# Side-chain requirements of a nanobody against a Lactobacillus DUF1934 protein

The surface that the nanobody covers on its target, a DUF1934 domain-containing protein from Lactobacillus, consists mostly of strands and their connecting loops. It presents acidic groups to CDR1 and CDR3, and a largely aromatic and aliphatic patch to CDR2. All structures and binding effects described here, however plausible, are computed predictions rather than measurements.

Target sequence: MKEVKLKFKSTIKQENDSETFEKEAIAEVEELTSGFRIKYLEDQEIPVKMLIKDQKLIINRGFMPSNYSLLKLELGEKKNCKYVVNNRQMDLTSVTNRLQVTKIDEKTKIEVEYDLFSGLYLVGNYAVSLLFS

Starting nanobody: DVQLVESGGGLVQPGGSLRLSCAASESIRGINELAWYRQGPGEQRELVAVIVLGRITMYADSVKGRFTISRDNAKNMVYLLMSNLRPEDTAVYYCNRNPYRPWGQGTQVTVSS

Predicted complex (target, then binder):
Amino acid sequence: MKEVKLKFKSTIKQENDSETFEKEAIAEVEELTSGFRIKYLEDQEIPVKMLIKDQKLIINRGFMPSNYSLLKLELGEKKNCKYVVNNRQMDLTSVTNRLQVTKIDEKTKIEVEYDLFSGLYLVGNYAVSLLFS
Amino acid sequence: DVQLVESGGGLVQPGGSLRLSCAASESIRGINELAWYRQGPGEQRELVAVIVLGRITMYADSVKGRFTISRDNAKNMVYLLMSNLRPEDTAVYYCNRNPYRPWGQGTQVTVSS
Repeated sequence: MKEVKLKFKSTIKQENDSETFEKEAIAEVEELTSGFRIKYLEDQEIPVKMLIKDQKLIINRGFMPSNYSLLKLELGEKKNCKYVVNNRQMDLTSVTNRLQVTKIDEKTKIEVEYDLFSGLYLVGNYAVSLLFS
Repeated sequence: DVQLVESGGGLVQPGGSLRLSCAASESIRGINELAWYRQGPGEQRELVAVIVLGRITMYADSVKGRFTISRDNAKNMVYLLMSNLRPEDTAVYYCNRNPYRPWGQGTQVTVSS
């Protein structure tokens, strides 16, 4: 496990509205044979665990079992995801359009673009990039 | 570290309406879930309504069809529109991202004839 500064950029598009957010966190990163395991606190409070491997990105966020989300992203696949609030579960579907890991000059950049659906209803389009050394 | 402040409570007669506000210090678009909770006299705090990813809503059975949660991205506000209020809706109402964060002061709603 290596402690790094994680730079996080997220763009959320819903209908005609779009907004980009930039954040930083101190993260623990473990390099795997074909990916990464990343662990950090979002807003210094919300635990986030990410596993990136073989064109898959799994994000576990929050406080299990009562208030958490499990986002599964796999390039070219529809995946079932869930959001749990106060022990009540909502099921979502992800469609991942891009998932790319680039290493340049000791920096690693992870880029993902995906859509989330509730049934047939498009919740939003998401573009996320993570950068660390 | 998004700060959330509740307002809009007051005294209202049964059958009345009231809109609560939750003001955020930063853009709420980046917050995956925002919820209203309430605590009545001698009761435990309970979930009232939640909005997830700004689009998906859930309600406690006791308020379904009477309360509406919504958000206004331009104003960084989340609202709880309460209609057809009943005495049992009397409580301090709180806005929060999750129940493990510190709670604000809340806003008192009193429904009394």

Residues are numbered sequentially along each chain, not by an antibody scheme. Every swap is made in the binder, on the best design so far.

## 1. R29->Y/R55->P

With R29->Y in CDR1 and R55->P in CDR2, predicted affinity decreases. Tyrosine trades the salt bridge to target D17 for hydrogen bonds to the target backbone. Proline still touches target Y121, but gives up the hydrogen bond to it and the contacts with Q14 and V123. Proline may also constrain the loop, although either swap could be responsible.

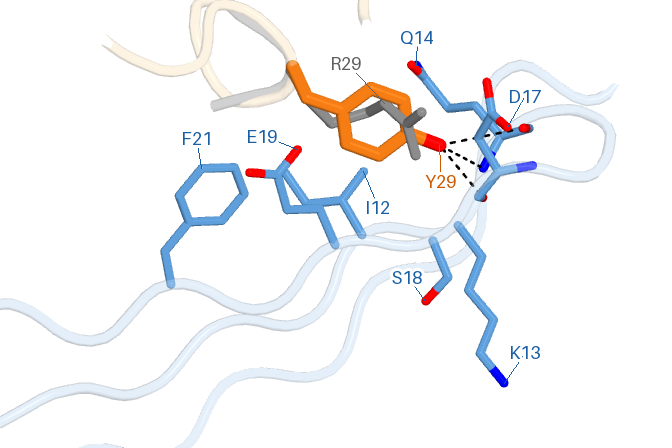
R29->Y, with the old side chain in gray, the new one in orange, and target residues including I12, Q14, D17 and F21 in blue. In every panel, a dashed line is a polar contact in that particular model; only those that persist from model to model count as bonds in the text.

## 2. Y100->G

The CDR3 swap Y100->G lowers predicted affinity. The tyrosine lies against target F63 and N67 and hydrogen-bonds to S66, whereas glycine makes no lasting contact. Losing the ring probably accounts for the decrease, perhaps together with added loop flexibility.

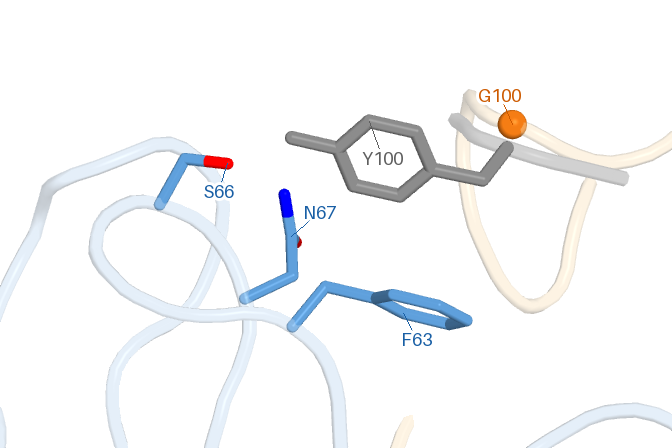
Y100->G beside target F63, S66 and N67.

## 3. R55->K

R55->K leaves predicted affinity about the same, and the starting design stays. Lysine preserves the contacts with target Q14, Y121 and V123, exchanging the hydrogen bond to Y121 for a salt bridge with E15. Either long, positive side chain appears to suit this site.

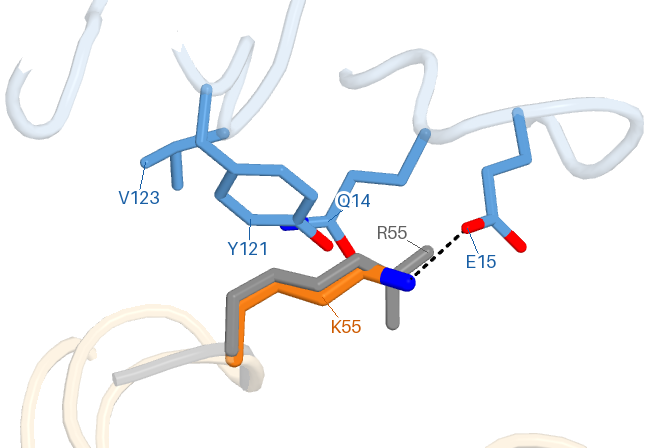
R55->K with target Q14, E15, Y121 and V123.

## 4. R97->M

After R97->M in CDR3, predicted affinity is essentially unchanged, and the swap is not kept. Arginine forms salt bridges with target E42 and D43 but also sits near the positive target R61. Methionine has no steady partner, and binder E33 loses its salt bridge to R61. Lost attraction and relieved repulsion may roughly cancel.

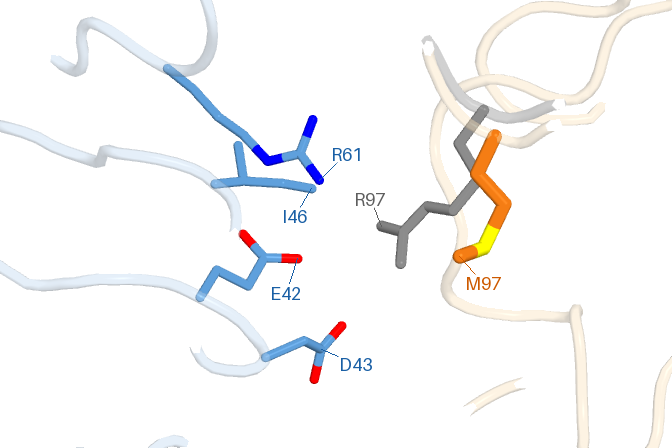
R97->M near target E42, D43, I46 and R61.

## 5. V52->T

V52->T in CDR2 causes a large decrease in predicted affinity. Valine rests against target Y83 and M90, while threonine retains only Y83. The binder also shifts, and its CDR1 loses contacts with target I12, D17 and E19. Because the side chains are similar in size, the likely problem is a hydroxyl replacing a methyl group in nonpolar surroundings.

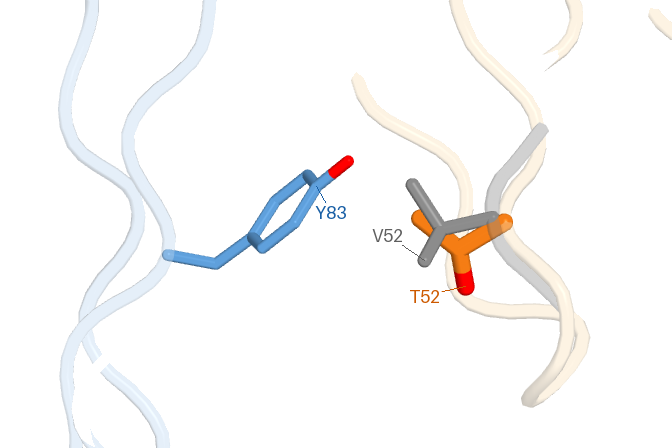
V52->T beside target Y83, with the old binder laid onto the new pose.

## 6. L53->I

For the neighbouring swap L53->I, predicted affinity decreases. The backbone hydrogen bond to target Q14 and the contact with Y83 survive, but the contact with V123 does not. Binder S27 and R29 also lose interactions. Branching closer to the backbone seems to fit this patch less well, despite similar hydrophobicity.

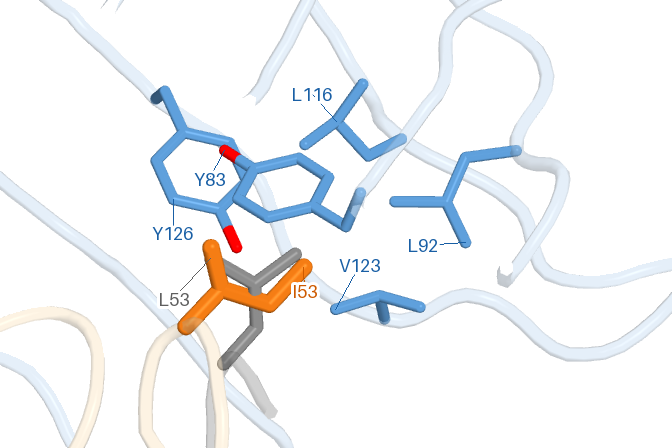
L53->I among target Y83, L92, L116, V123 and Y126.

## 7. R29->F/R97->Q

Combining R29->F with R97->Q increases predicted affinity, making this candidate the best design so far. Phenylalanine forgoes the salt bridge to target D17 but spreads across I12, Q14, D17, S18, E19 and F21. Glutamine makes no persistent contact, removing both the salt bridges to target E42 and D43 and the repulsion from R61. Elsewhere, binder R55 lets go of target Y121. Broader packing and charge relief could each help, but this candidate cannot separate them.

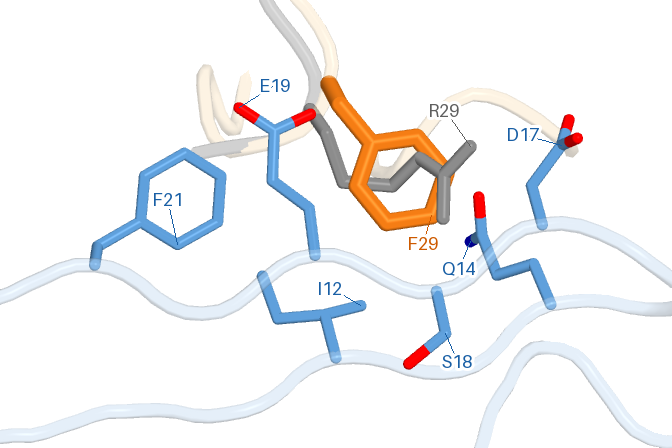
R29->F with target I12, Q14, D17, S18, E19 and F21.

## 8. N98->G

N98->G in CDR3 raises predicted affinity and is carried forward. Asparagine only grazes target E45 and F63, and glycine has no stable contact, so local interactions do not explain the gain. Glycine may let the loop settle differently, since binder R101 gains a salt bridge with target D43 while losing its packing against E45.

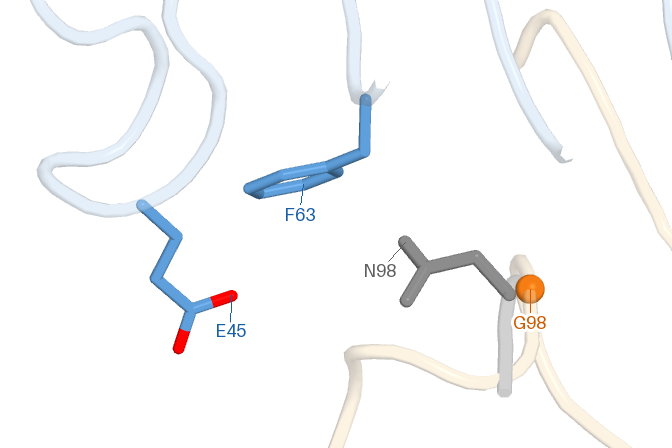
N98->G near target E45 and F63.

## 9. I56->L/T57->I/R101->Y

With I56->L and T57->I in CDR2 and R101->Y in CDR3, predicted affinity increases, and all three swaps are retained. Leucine maintains contact with target M90, S118 and V123 and also reaches Y121. Binder I57 merely brushes target M90, where threonine had no steady contact. Tyrosine replaces salt bridges to target D43 and E45 with a hydrogen bond to D43 and packing along D43, E45 and I46. Fuller surface coverage is a plausible cause, though no swap is isolated.

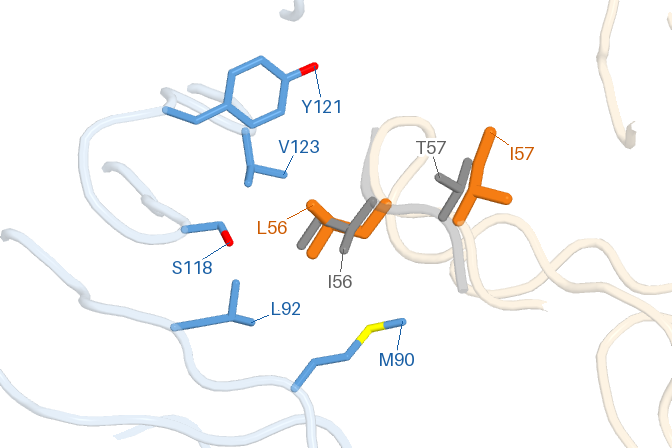
I56->L/T57->I with target M90, L92, S118, Y121 and V123.

## 10. I57->K

I57->K makes no appreciable difference to predicted affinity, so isoleucine remains. Both side chains only skim target M90. Tolerance of such different chemistry suggests that this position contributes little to the interface.

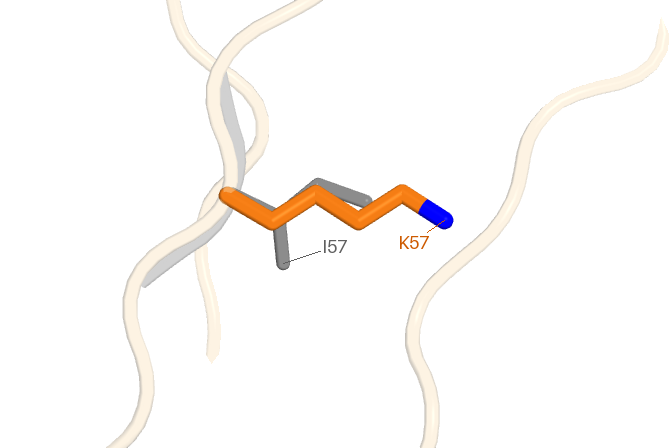
I57->K, with no target residue close enough to be drawn.

## 11. V52->W

Under V52->W, predicted affinity decreases sharply. Tryptophan keeps target Y83 and M90 as neighbours and adds V84 and V85, but binder E33 loses the hydrogen bond and packing it now makes with Y83. The bulky ring probably crowds the site. Together with the threonine result, this suggests a need for a side chain both small and nonpolar.

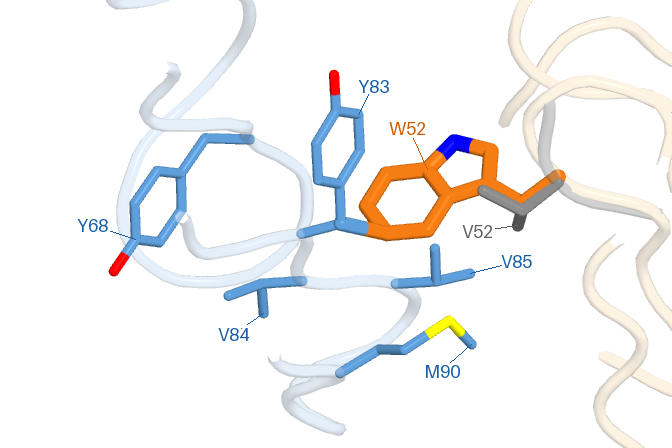
V52->W among target Y68, Y83, V84, V85 and M90.

## 12. R55->D

The charge reversal R55->D reduces predicted affinity. In the best design so far, arginine forms a salt bridge with target E15, touches Q14 and V123, and hydrogen-bonds to Y121 and the L122 backbone. Aspartate hydrogen-bonds to target Q14 and Y121, but misses V123 and brings negative charge near E15. Given that lysine is tolerated, charge and reach both seem relevant.

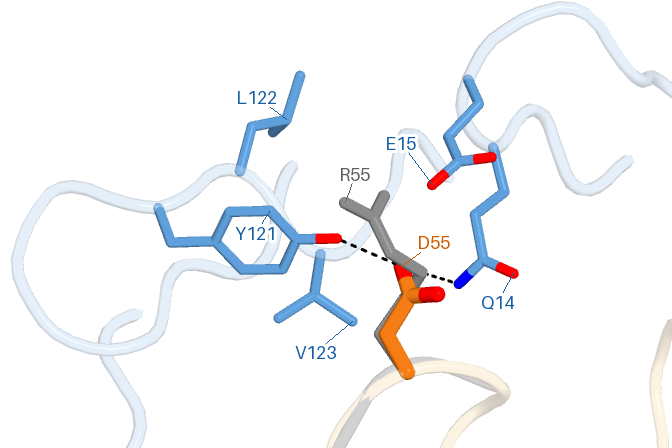
R55->D with target Q14, E15, Y121, L122 and V123.

## 13. S27->A/F29->Y/G30->S

Together, the CDR1 swaps S27->A/F29->Y/G30->S decrease predicted affinity. Alanine removes the hydrogen bond to target E19, although the new binder S30 bonds to that residue instead. Tyrosine touches only target E19 and F21, a smaller area than phenylalanine covers, and binder R55 loses several interactions. The cost cannot be assigned to any one swap.

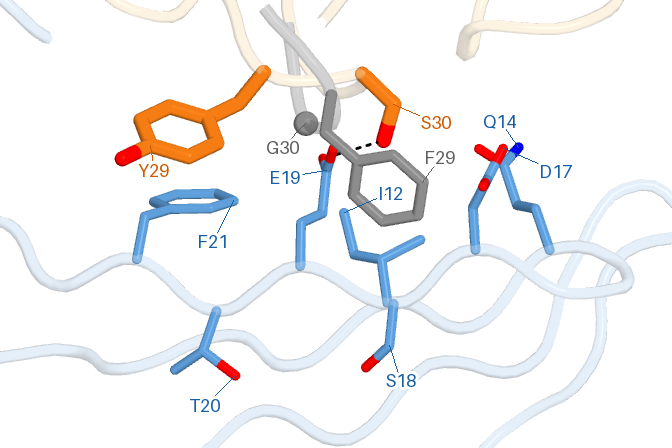
F29->Y/G30->S with target residues including I12, Q14, E19 and F21.

## 14. F29->R/P99->L

When F29->R is paired with P99->L in CDR3, predicted affinity falls. Arginine exchanges the broad contact of the ring for salt bridges with target D17 and E19. Proline sits against target N67, which leucine scarcely reaches, and its removal may also loosen the loop. Taken alone, this candidate leaves either swap suspect.

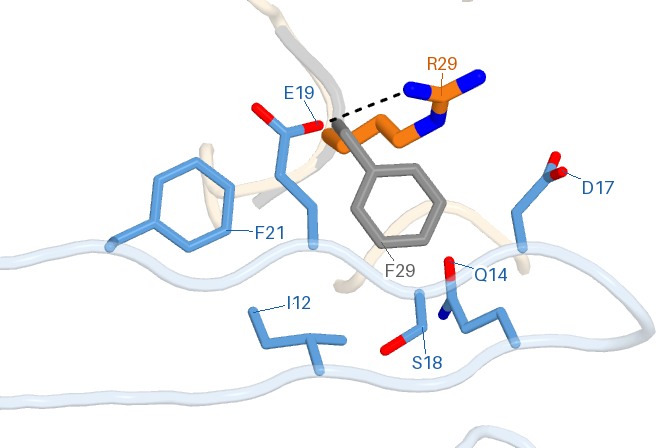
F29->R beside target I12, Q14, D17, S18, E19 and F21.

## 15. F29->R

With F29->R alone, predicted affinity holds about level, and phenylalanine stays. Salt bridges to target D17 and E19 apparently compensate for lost contact with I12, Q14, S18 and F21. This points to P99->L as the likely cost in candidate 14. It also cautions against crediting phenylalanine alone for the gain in candidate 7.

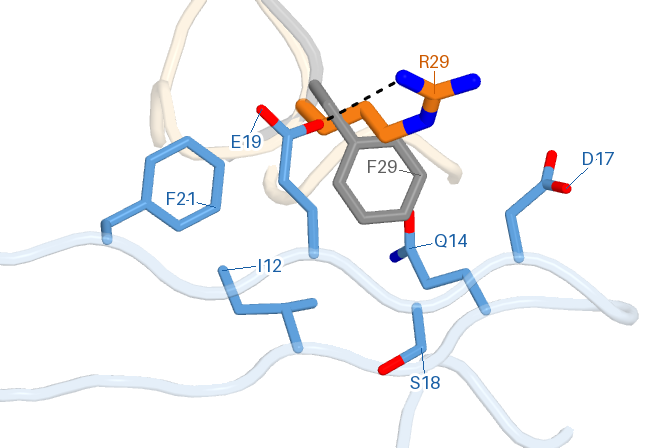
The single swap F29->R with target residues including I12, D17, E19 and F21.

## 16. N32->Q/G54->T/Y101->M

The candidate N32->Q/G54->T/Y101->M, with a swap in each CDR, shows decreased predicted affinity. Glutamine preserves the contact with target R61. Threonine hydrogen-bonds to target Q14, which glycine hardly meets, but binder R71 loses its own bond to Q14. Methionine still lies against target E45 and I46, yet loses the hydrogen bond and packing with D43. Either of these losses could contribute.

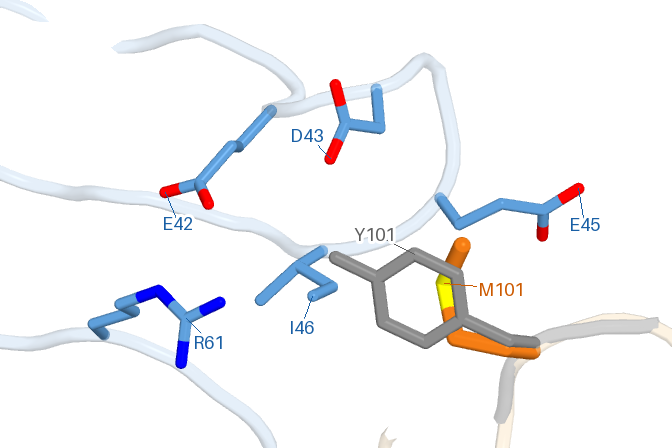
Y101->M near target E42, D43, E45, I46 and R61.

## The resulting design and what the target favors

The best design overall is candidate 9, which carries R29->F/I56->L/T57->I/R97->Q/N98->G/R101->Y. Its predicted affinity is far higher than that of the starting nanobody, and its interface is modelled with confidence.

Final nanobody: DVQLVESGGGLVQPGGSLRLSCAASESIFGINELAWYRQGPGEQRELVAVIVLGRLIMYADSVKGRFTISRDNAKNMVYLLMSNLRPEDTAVYYCNQGPYYPWGQGTQVTVSS

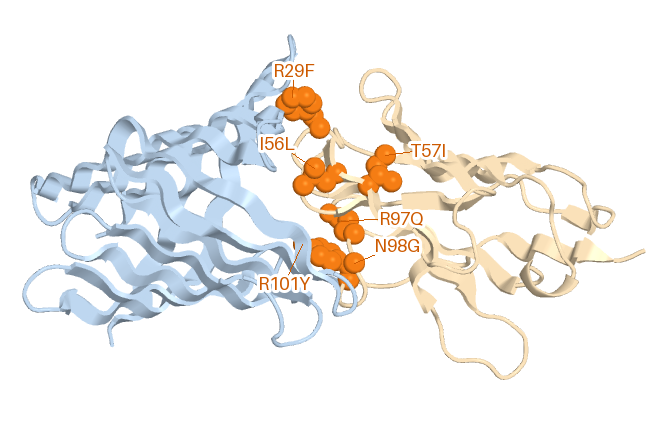
The whole final complex, with the target in pale blue, the binder in pale orange, and side chains that differ from the start as orange spheres.

The predictions favor a closely fitted, hydrophobic CDR2 against target Y83, M90, Y121 and V123. In the binder, this means a small nonpolar valine at 52, leucine at 53, and a long, positive side chain at 55 near target E15. Leucine at 56 belongs to a favorable combination, while 57 accepts either isoleucine or lysine.

In CDR1, binder position 29 can use either phenylalanine packing or arginine salt bridges along the target surface around D17 and E19. In CDR3, the predictions favor glycine at 98, followed by proline and tyrosine, which together cover target N67 and F63. Neutral Q97 and a hydrogen-bonding aromatic residue at 101 are supported only in combination with other swaps.

The modelled outcomes argue most strongly against polarity or bulk at binder position 52. They also disfavor isoleucine at 53, negative charge at 55, removal of the ring at 100 and, probably, leucine in place of proline at 99.